# Designing a minibinder against a RelE/ParE family toxin

The target is a type II toxin-antitoxin system RelE/ParE family toxin from Bacillota.

Target sequence: MAYKVVITKEIDEALDRIDEYCIEHFHNYEFAIKVFDEIMKVASFLSENAGKTKKYSKFLYKYVSPDIGYNIYYSVDQINKTVYIEKILSFKEKQ

Starting binder sequence: MNTKEQFQSMNPRELFQFVPARKDDAAMRKEDRAVAVELVAELEEKLKGPETYTMESFYQRKMLRVNLRIIKLLDEAQAAANQ

Predicted complex (target, then binder):
């Protein structure tokens, strides 16, 4: 049974920052597209696998994405069958 | 298939290969820009109502940003051509 997946505004804002960084420093959009594709893939995965990754905190789970070098943090509402993708942080950022 | 149909059949990766490859042809640049402007207007209309954060709306917001970036890229190519 599939969970509804909510990709929160925080994720849009993170992608905006990544887009700007890629254009400014790499003069191309390739990595930004890769991050977007990865988030779509992870959202699809979580719709069927909510809460099956390692707990990060009392309220958050962590999905590790080595392909883009980011951790994707999400919460699970089991009552409403909903996953919230709450934030992403690069491996180099303070977790 | 017309240019708009081509744009709508492509994901962001394909669009960022397709549009830059033809940006220095004045006729293609003008046509591609017009299509991107039209798609921006359509996407803004689709996103106008109460904010949703579904996978579909996330994809639509990305496509809006992609077409806005295409317009900027083509405007830069036009400016370079005017020099």
């Amino acid at each position: 049974m599939a969970y509804k997946v909510v990709i929160t505004k925080e994720i849009d804002e993170a992608l905006d920052r990544i887009d700007e960084y890629c254009i400014e420093h790499f003069h191309n959009y390739e990595f930004a597209i890769k991050v977007f594709d990865e988030i779509m893939k992870v959202a699809s995965f979580l719709s069927e696998n909510a809460g099956k990754t390692k707990k990060y905190s009392k309220f958050l789970y962590k999905y590790v994405s080595p392909d883009i070098g980011y951790n994707i943090y999400y919460s699970v509402d089991q009552i409403n069958k909903t996953v919230y993708i709450e934030k992403i942080l690069s491996f180099k950022e303070k977790q | 298939m017309n240019t708009k149909e081509q744009f709508q059949s492509m994901n962001p990766r394909e669009l960022f290969q397709f549009v830059p490859a033809r940006k220095d042809d004045a006729a293609m640049r003008k046509e591609d820009r017009a299509v991107a402007v039209e798609l921006v207007a359509e996407l803004e209309e689709k996103l106008k109502g109460p904010e949703t954060y579904t996978m579909e709306s996330f994809y639509q917001r990305k496509m809006l940003r992609v077409n806005l970036r295409i317009i900027k890229l083509l405007d830069e190519a036009q400016a370079a051509a005017n020099q």

Every structure and binding effect described here is predicted by computation, not measured.

## Candidate 1

What happens with phenylalanine in place of Arg61, in the binder's helix 4?

Result: Predicted binding is reduced, so the starting design remains the parent, the best design so far. Arg61 lies against the target's Asp12 and forms a salt bridge with it, which an uncharged ring cannot do. That loss is a likely cause, although the phenylalanine cannot be placed reliably.

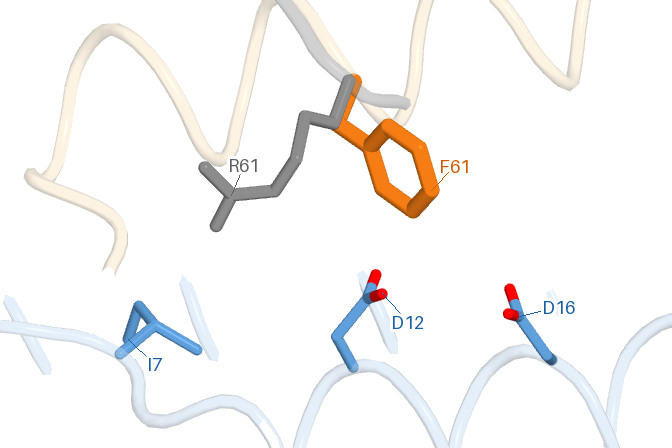
Phenylalanine (orange) in place of Arg61 (gray), with target residues Ile7, Asp12 and Asp16 (blue). These views use one predicted model apiece and draw its polar contacts as dashes; the text counts only contacts that most of the models share.

## Candidate 2

How does the binder fare with arginine in place of Phe58, also in helix 4?

Result: Predicted affinity is far lower, and the parent stays. Phe58 nestles among the target's Ile7, Ile11, Asp12, Leu15, Phe36, Ile39 and Met40. The arginine's position is uncertain, but a charge is probably costly in such a hydrophobic pocket.

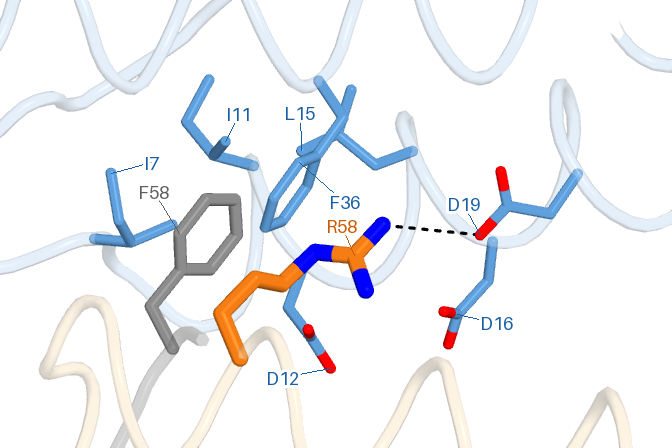
Arginine in place of Phe58, with target residues including Ile7, Ile11, Leu15 and Phe36.

## Candidate 3

Farther along helix 4, what does methionine in place of Arg69 do?

Result: The modelled interaction gets stronger, and this candidate becomes the parent. Arg69 rests against the target's Ile23; methionine keeps that contact and also reaches Asp19. A flexible, nonpolar side chain may be a better neighbour for isoleucine than a charged one.

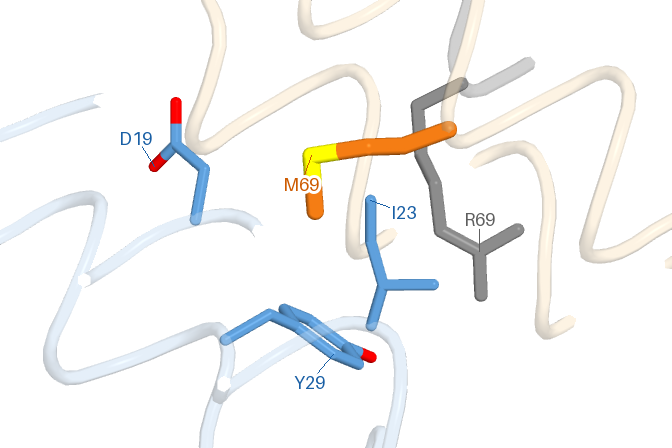
Methionine in place of Arg69, with the target's Asp19, Ile23 and Tyr29.

## Candidate 4

One helical turn later, what about phenylalanine in place of Leu73?

Result: The modelled interface deteriorates, and the swap is dropped. Leu73 touches the target's Phe26, whereas the new ring finds no lasting partner. The binder's Met55 also loses touch with the target's Ser44. In this parent, the extra bulk appears to cost packing.

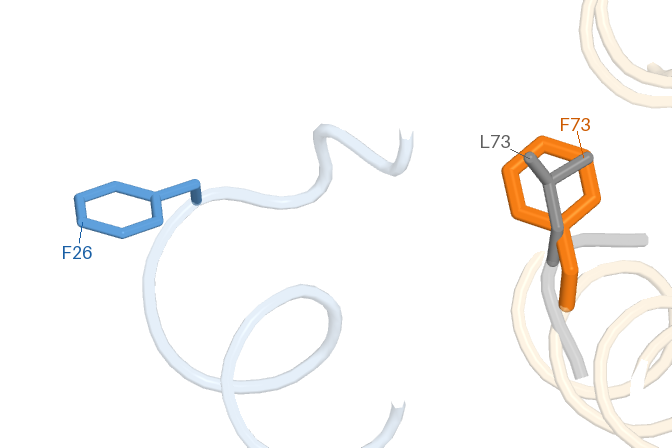
Phenylalanine in place of Leu73, with the target's Phe26.

## Candidate 5

What follows from lysine in place of Arg13, in helix 2, together with tyrosine in place of Arg65, in helix 4?

Result: Predicted binding is greatly reduced, and neither swap is kept. Arg13 forms salt bridges with the target's Glu30 and Asp37, while lysine retains only the contact with Ile33. Arg65 pairs with the target's Asp16 and Asp19, while tyrosine simply leans on Asp19 and Ile23. Losing charge pairs on this acidic surface probably matters, though the two swaps' shares cannot be separated.

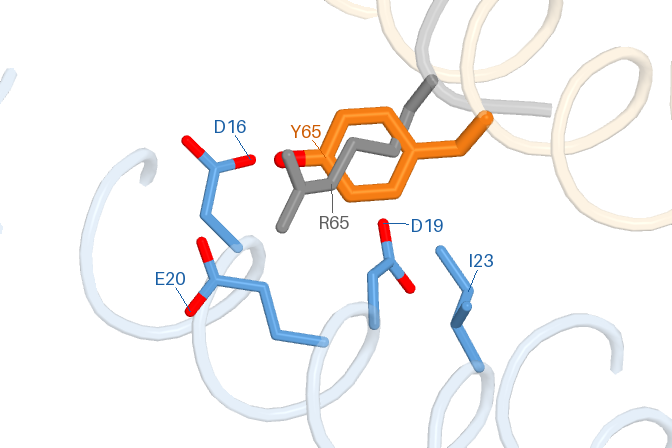
Tyrosine in place of Arg65, with the target's Asp16, Asp19, Glu20 and Ile23.

## Candidate 6

In the loop before helix 4, what is the effect of isoleucine in place of Tyr53?

Result: Predicted affinity is lower, so Tyr53 stays. Its backbone hydrogen-bonds to that of Ile7, in a target strand, and it lies along Ile7, Thr8 and Lys9. Isoleucine touches the target's Ile7, Lys9 and Asp12 but lacks the hydrogen bond. A side chain that branches so close to the backbone may change how the loop sits.

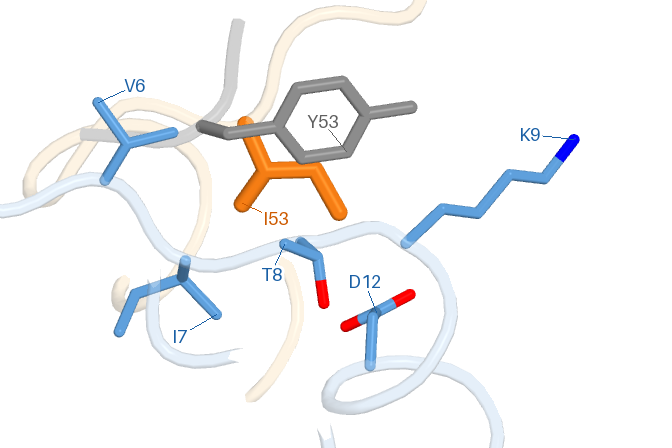
Isoleucine in place of Tyr53, with target residues including Ile7, Thr8, Lys9 and Asp12.

## Candidate 7

What if helix 4 carries both methionine in place of Phe58 and valine in place of Lys62?

Result: The modelled interaction gets much weaker, and the parent stands. Methionine reaches only Ile7, Leu15 and Phe36 in the target's pocket. Valine, like Lys62, touches the target's Phe36 but cannot form the salt bridge to Asp19. Elsewhere, the binder's Tyr53 loses its backbone hydrogen bond. An underfilled pocket is a plausible cause, but neither swap is tested alone.

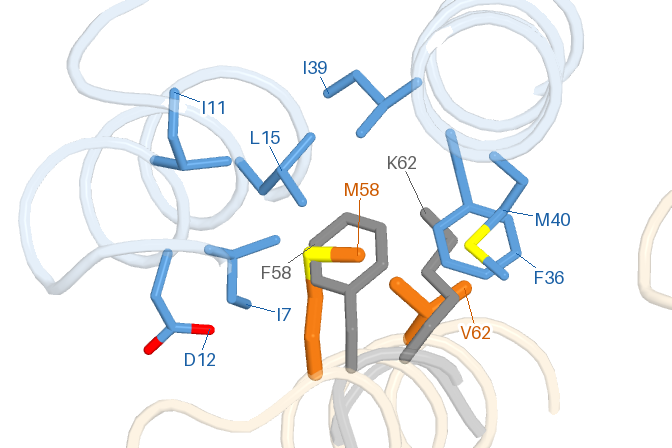
Methionine in place of Phe58 and valine in place of Lys62, with target residues including Ile7, Leu15 and Phe36.

## Candidate 8

How about lysine in place of Pro20, in helix 2, with glutamate in place of Thr52, in the loop?

Result: Predicted binding is improved, and both swaps pass into the new parent. Pro20 has no regular partner, whereas lysine forms a salt bridge with the target's Glu30, which the binder's Arg13 gives up. Neither residue at position 52 stays in contact with the target. The binder's Pro12 gains contact with the target's Phe36, while Tyr53's backbone hydrogen bond disappears. The new charge pair or the removal of a helix-straining proline could help, but the credit belongs to the swaps jointly.

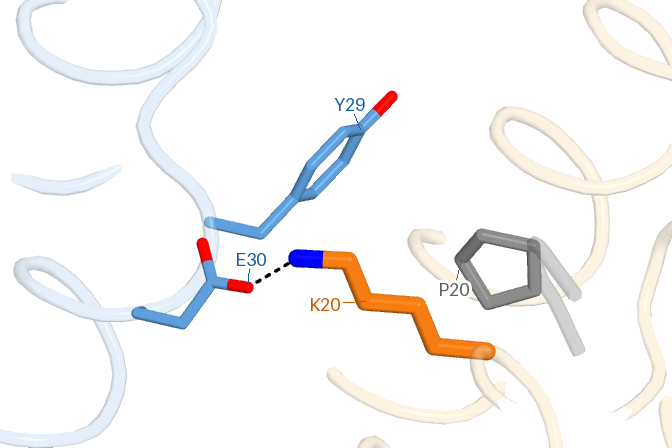
Lysine in place of Pro20, with the target's Tyr29 and Glu30.

## Candidate 9

Back in helix 4, what comes of glycine in place of Lys62?

Result: Predicted affinity is much higher, making this the parent. Lys62 has a salt bridge to the target's Asp19, a hydrogen bond to the backbone of Ala32, and contacts with Ile33 and Phe36. Glycine merely grazes Phe36, so the local contacts do not explain the gain.

Elsewhere, the binder's Tyr53 regains its backbone hydrogen bond, its Phe16 reaches the target's Glu30, and its Met55 shifts from the target's Ile7 and Met40 to Val5. Perhaps removing a long side chain from a tight spot lets the surfaces settle together.

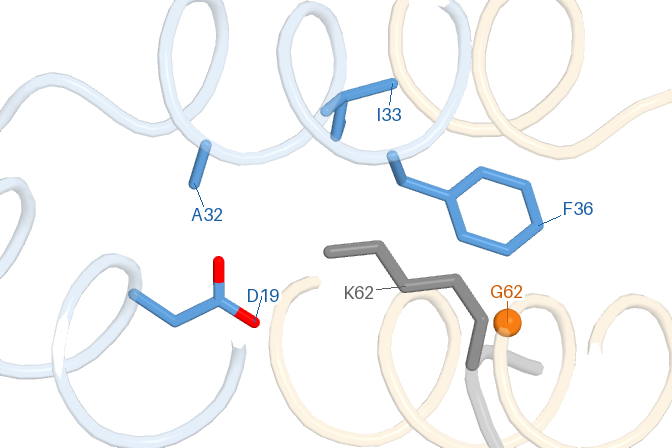
Glycine in place of Lys62, with the target's Asp19, Ala32, Ile33 and Phe36.

## Candidate 10

What do lysine in place of Gln17, in helix 2, and lysine in place of Arg61 do together?

Result: Predicted binding is essentially unchanged, and the parent is retained. Gln17 only brushes the target's Glu30, and its replacement has no steady partner. Lys61 preserves both the packing and the salt bridge with the target's Asp12, suggesting that either positive side chain can serve there.

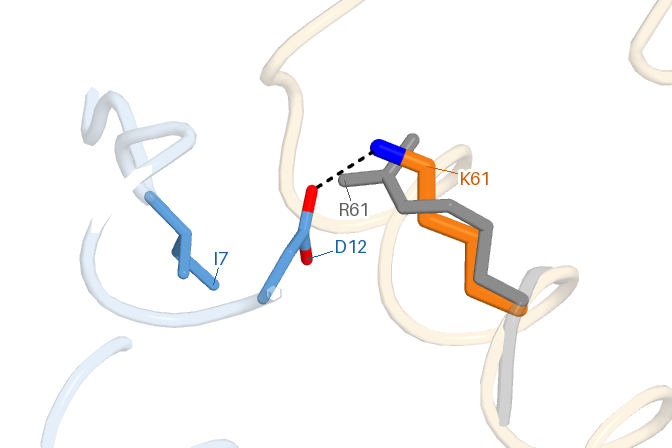
Lysine in place of Arg61, with the target's Ile7 and Asp12.

## Candidate 11

Where does isoleucine in place of both Tyr53 and Phe58 leave the binder?

Result: The modelled interface deteriorates sharply, and both swaps are discarded. This time Ile53 keeps the backbone hydrogen bond to the target's Ile7, though it trades side-chain neighbours Thr8 and Lys9 for Ile7 and Asp12. Ile58 reaches only the target's Ile7 and Met40. Poor filling of the pocket probably contributes, but Ile53 is unfavourable alone in candidate 6 and may share the cost.

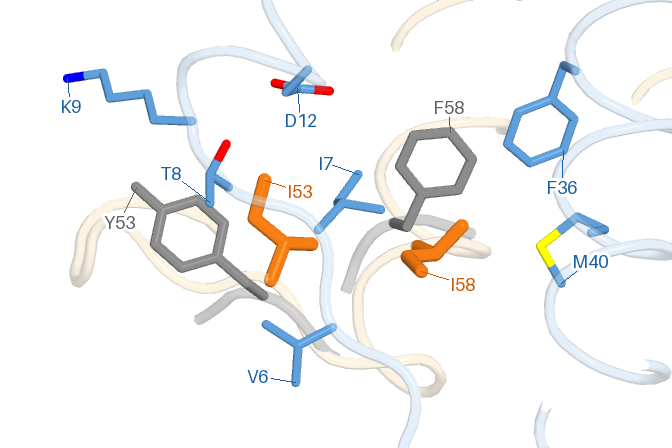
Isoleucine in place of Phe58 and Tyr53, with target residues including Ile7, Asp12, Phe36 and Met40.

## Candidate 12

In helix 2, what happens with asparagine in place of Phe16?

Result: Predicted affinity is much lower, so Phe16 stays. Its ring spans the target's Tyr29, Glu30 and Ile33, while the small, polar asparagine touches only Ile33. Helix 4 loses contacts too, including Arg65's salt bridge with the target's Asp16 and Met69's contact with the target's Ile23. The ring may therefore help seat the whole binder.

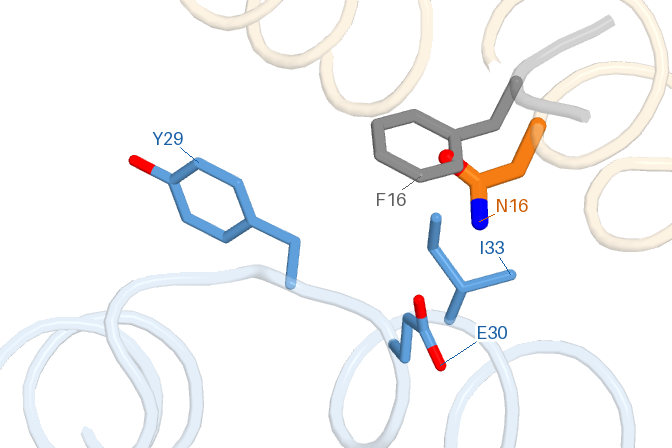
Asparagine in place of Phe16, with the target's Tyr29, Glu30 and Ile33.

## Candidate 13

What does a charge reversal late in helix 4, arginine in place of Glu76, bring?

Result: The modelled interaction is about as strong as before, and the parent stays. Glu76 hydrogen-bonds to the target's Tyr29; arginine instead lies against and hydrogen-bonds to His27, in a target loop. One polar contact seems to offset the other.

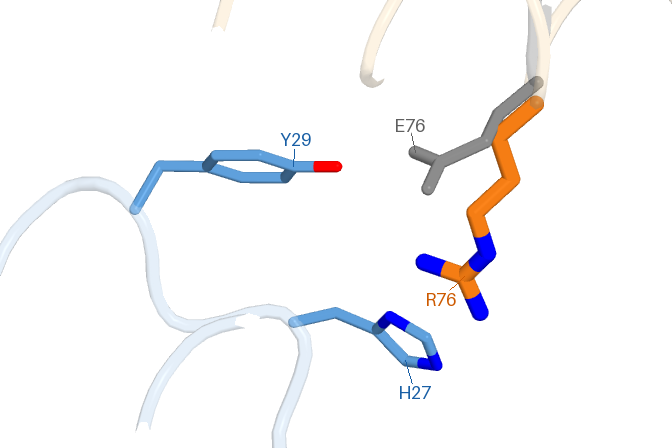
Arginine in place of Glu76, with the target's His27 and Tyr29.

## Candidate 14

How does the current parent respond to phenylalanine in place of Leu73?

Result: Predicted affinity hardly moves, and leucine is kept. Leu73 now rests against the target's Tyr29, as does phenylalanine, and the binder's Tyr59 gains contact with the target's Phe36. Unlike in candidate 4, the ring has a partner, which may be why the same swap is tolerated here.

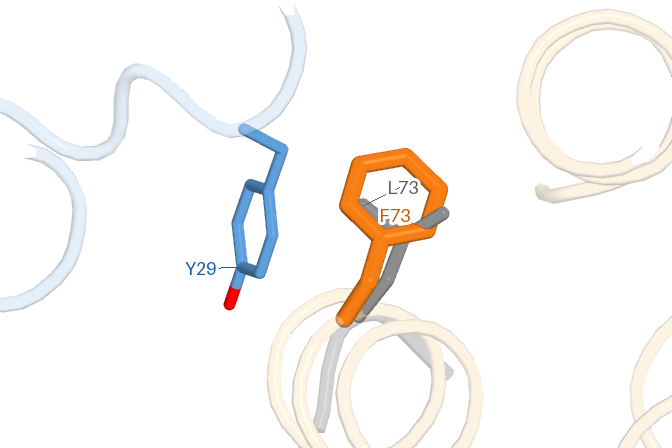
Phenylalanine in place of Leu73, with the target's Tyr29.

## Candidate 15

What about leucine in place of Tyr53, combined with tyrosine in place of Leu73?

Result: Predicted binding stays roughly level, and neither swap is adopted. Leu53 keeps the backbone hydrogen bond to the target's Ile7 and the contacts with Thr8 and Lys9. Tyr73 still meets the target's Tyr29. Position 53 apparently needs no ring, and leucine, which branches farther from the backbone, may fit better than isoleucine.

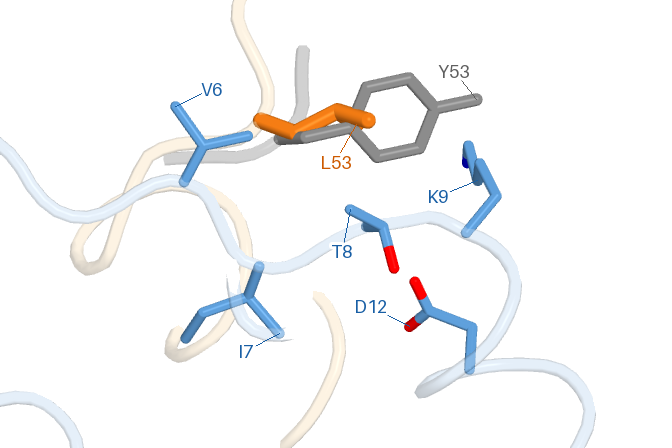
Leucine in place of Tyr53, with target residues including Ile7, Thr8 and Lys9.

## Candidate 16

What is the effect of tyrosine in place of Glu51, in the loop, plus alanine in place of Gly62?

Result: The modelled interaction gets weaker, and the parent stands. Glu51 only skims the target's Lys9, whereas tyrosine lies along Thr8, Lys9 and Asp12 and hydrogen-bonds to Asp12. Alanine makes fuller contact with the target's Phe36 than glycine does, but the binder's Phe58 loses touch with the target's Ile11. The added bulk may disturb the fit in the pocket, though either swap could be responsible.

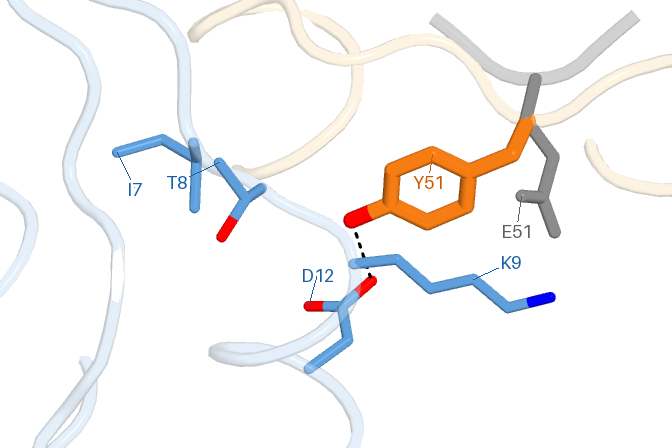
Tyrosine in place of Glu51, with the target's Ile7, Thr8, Lys9 and Asp12.

## What does this target want from a binder?

The best design overall is candidate 9, with lysine in place of Pro20, glutamate in place of Thr52, glycine in place of Lys62 and methionine in place of Arg69. Its predicted binding is greatly improved over the start, and its interface is modelled with confidence.

Final binder sequence: MNTKEQFQSMNPRELFQFVKARKDDAAMRKEDRAVAVELVAELEEKLKGPEEYTMESFYQRGMLRVNLMIIKLLDEAQAAANQ

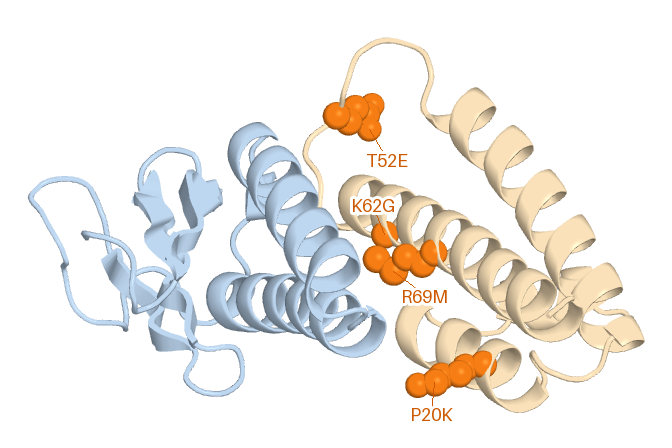
The final complex, with the target pale blue, the binder pale orange and side chains that differ from the start as orange spheres.

The predictions favor aromatic anchors on the binder: Phe58 in the pocket around the target's Ile7, Leu15 and Phe36, and Phe16 across the target's Tyr29 and Ile33. Around these they favor positive charges facing the target's acids: Arg13 with Asp37, Lys20 with Glu30, arginine or lysine at position 61 with Asp12, and Arg65 with Asp12, Asp16 and Asp19.

They also favor methionine at binder position 69, beside the target's Ile23, and glycine at 62, opposite its Phe36. Tyrosine, or apparently leucine, suits position 53, where the loop meets the target's strand. Positions 73 and 76 tolerate the swaps tried in the final design.

The predictions argue against a charged or smaller side chain at 58, a small polar one at 16, isoleucine at 53 and loss of the charge at 61. Less certainly, they disfavor losing the salt bridges at 13 and 65 or enlarging Gly62 even to alanine. More local contacts do not always mean stronger predicted binding.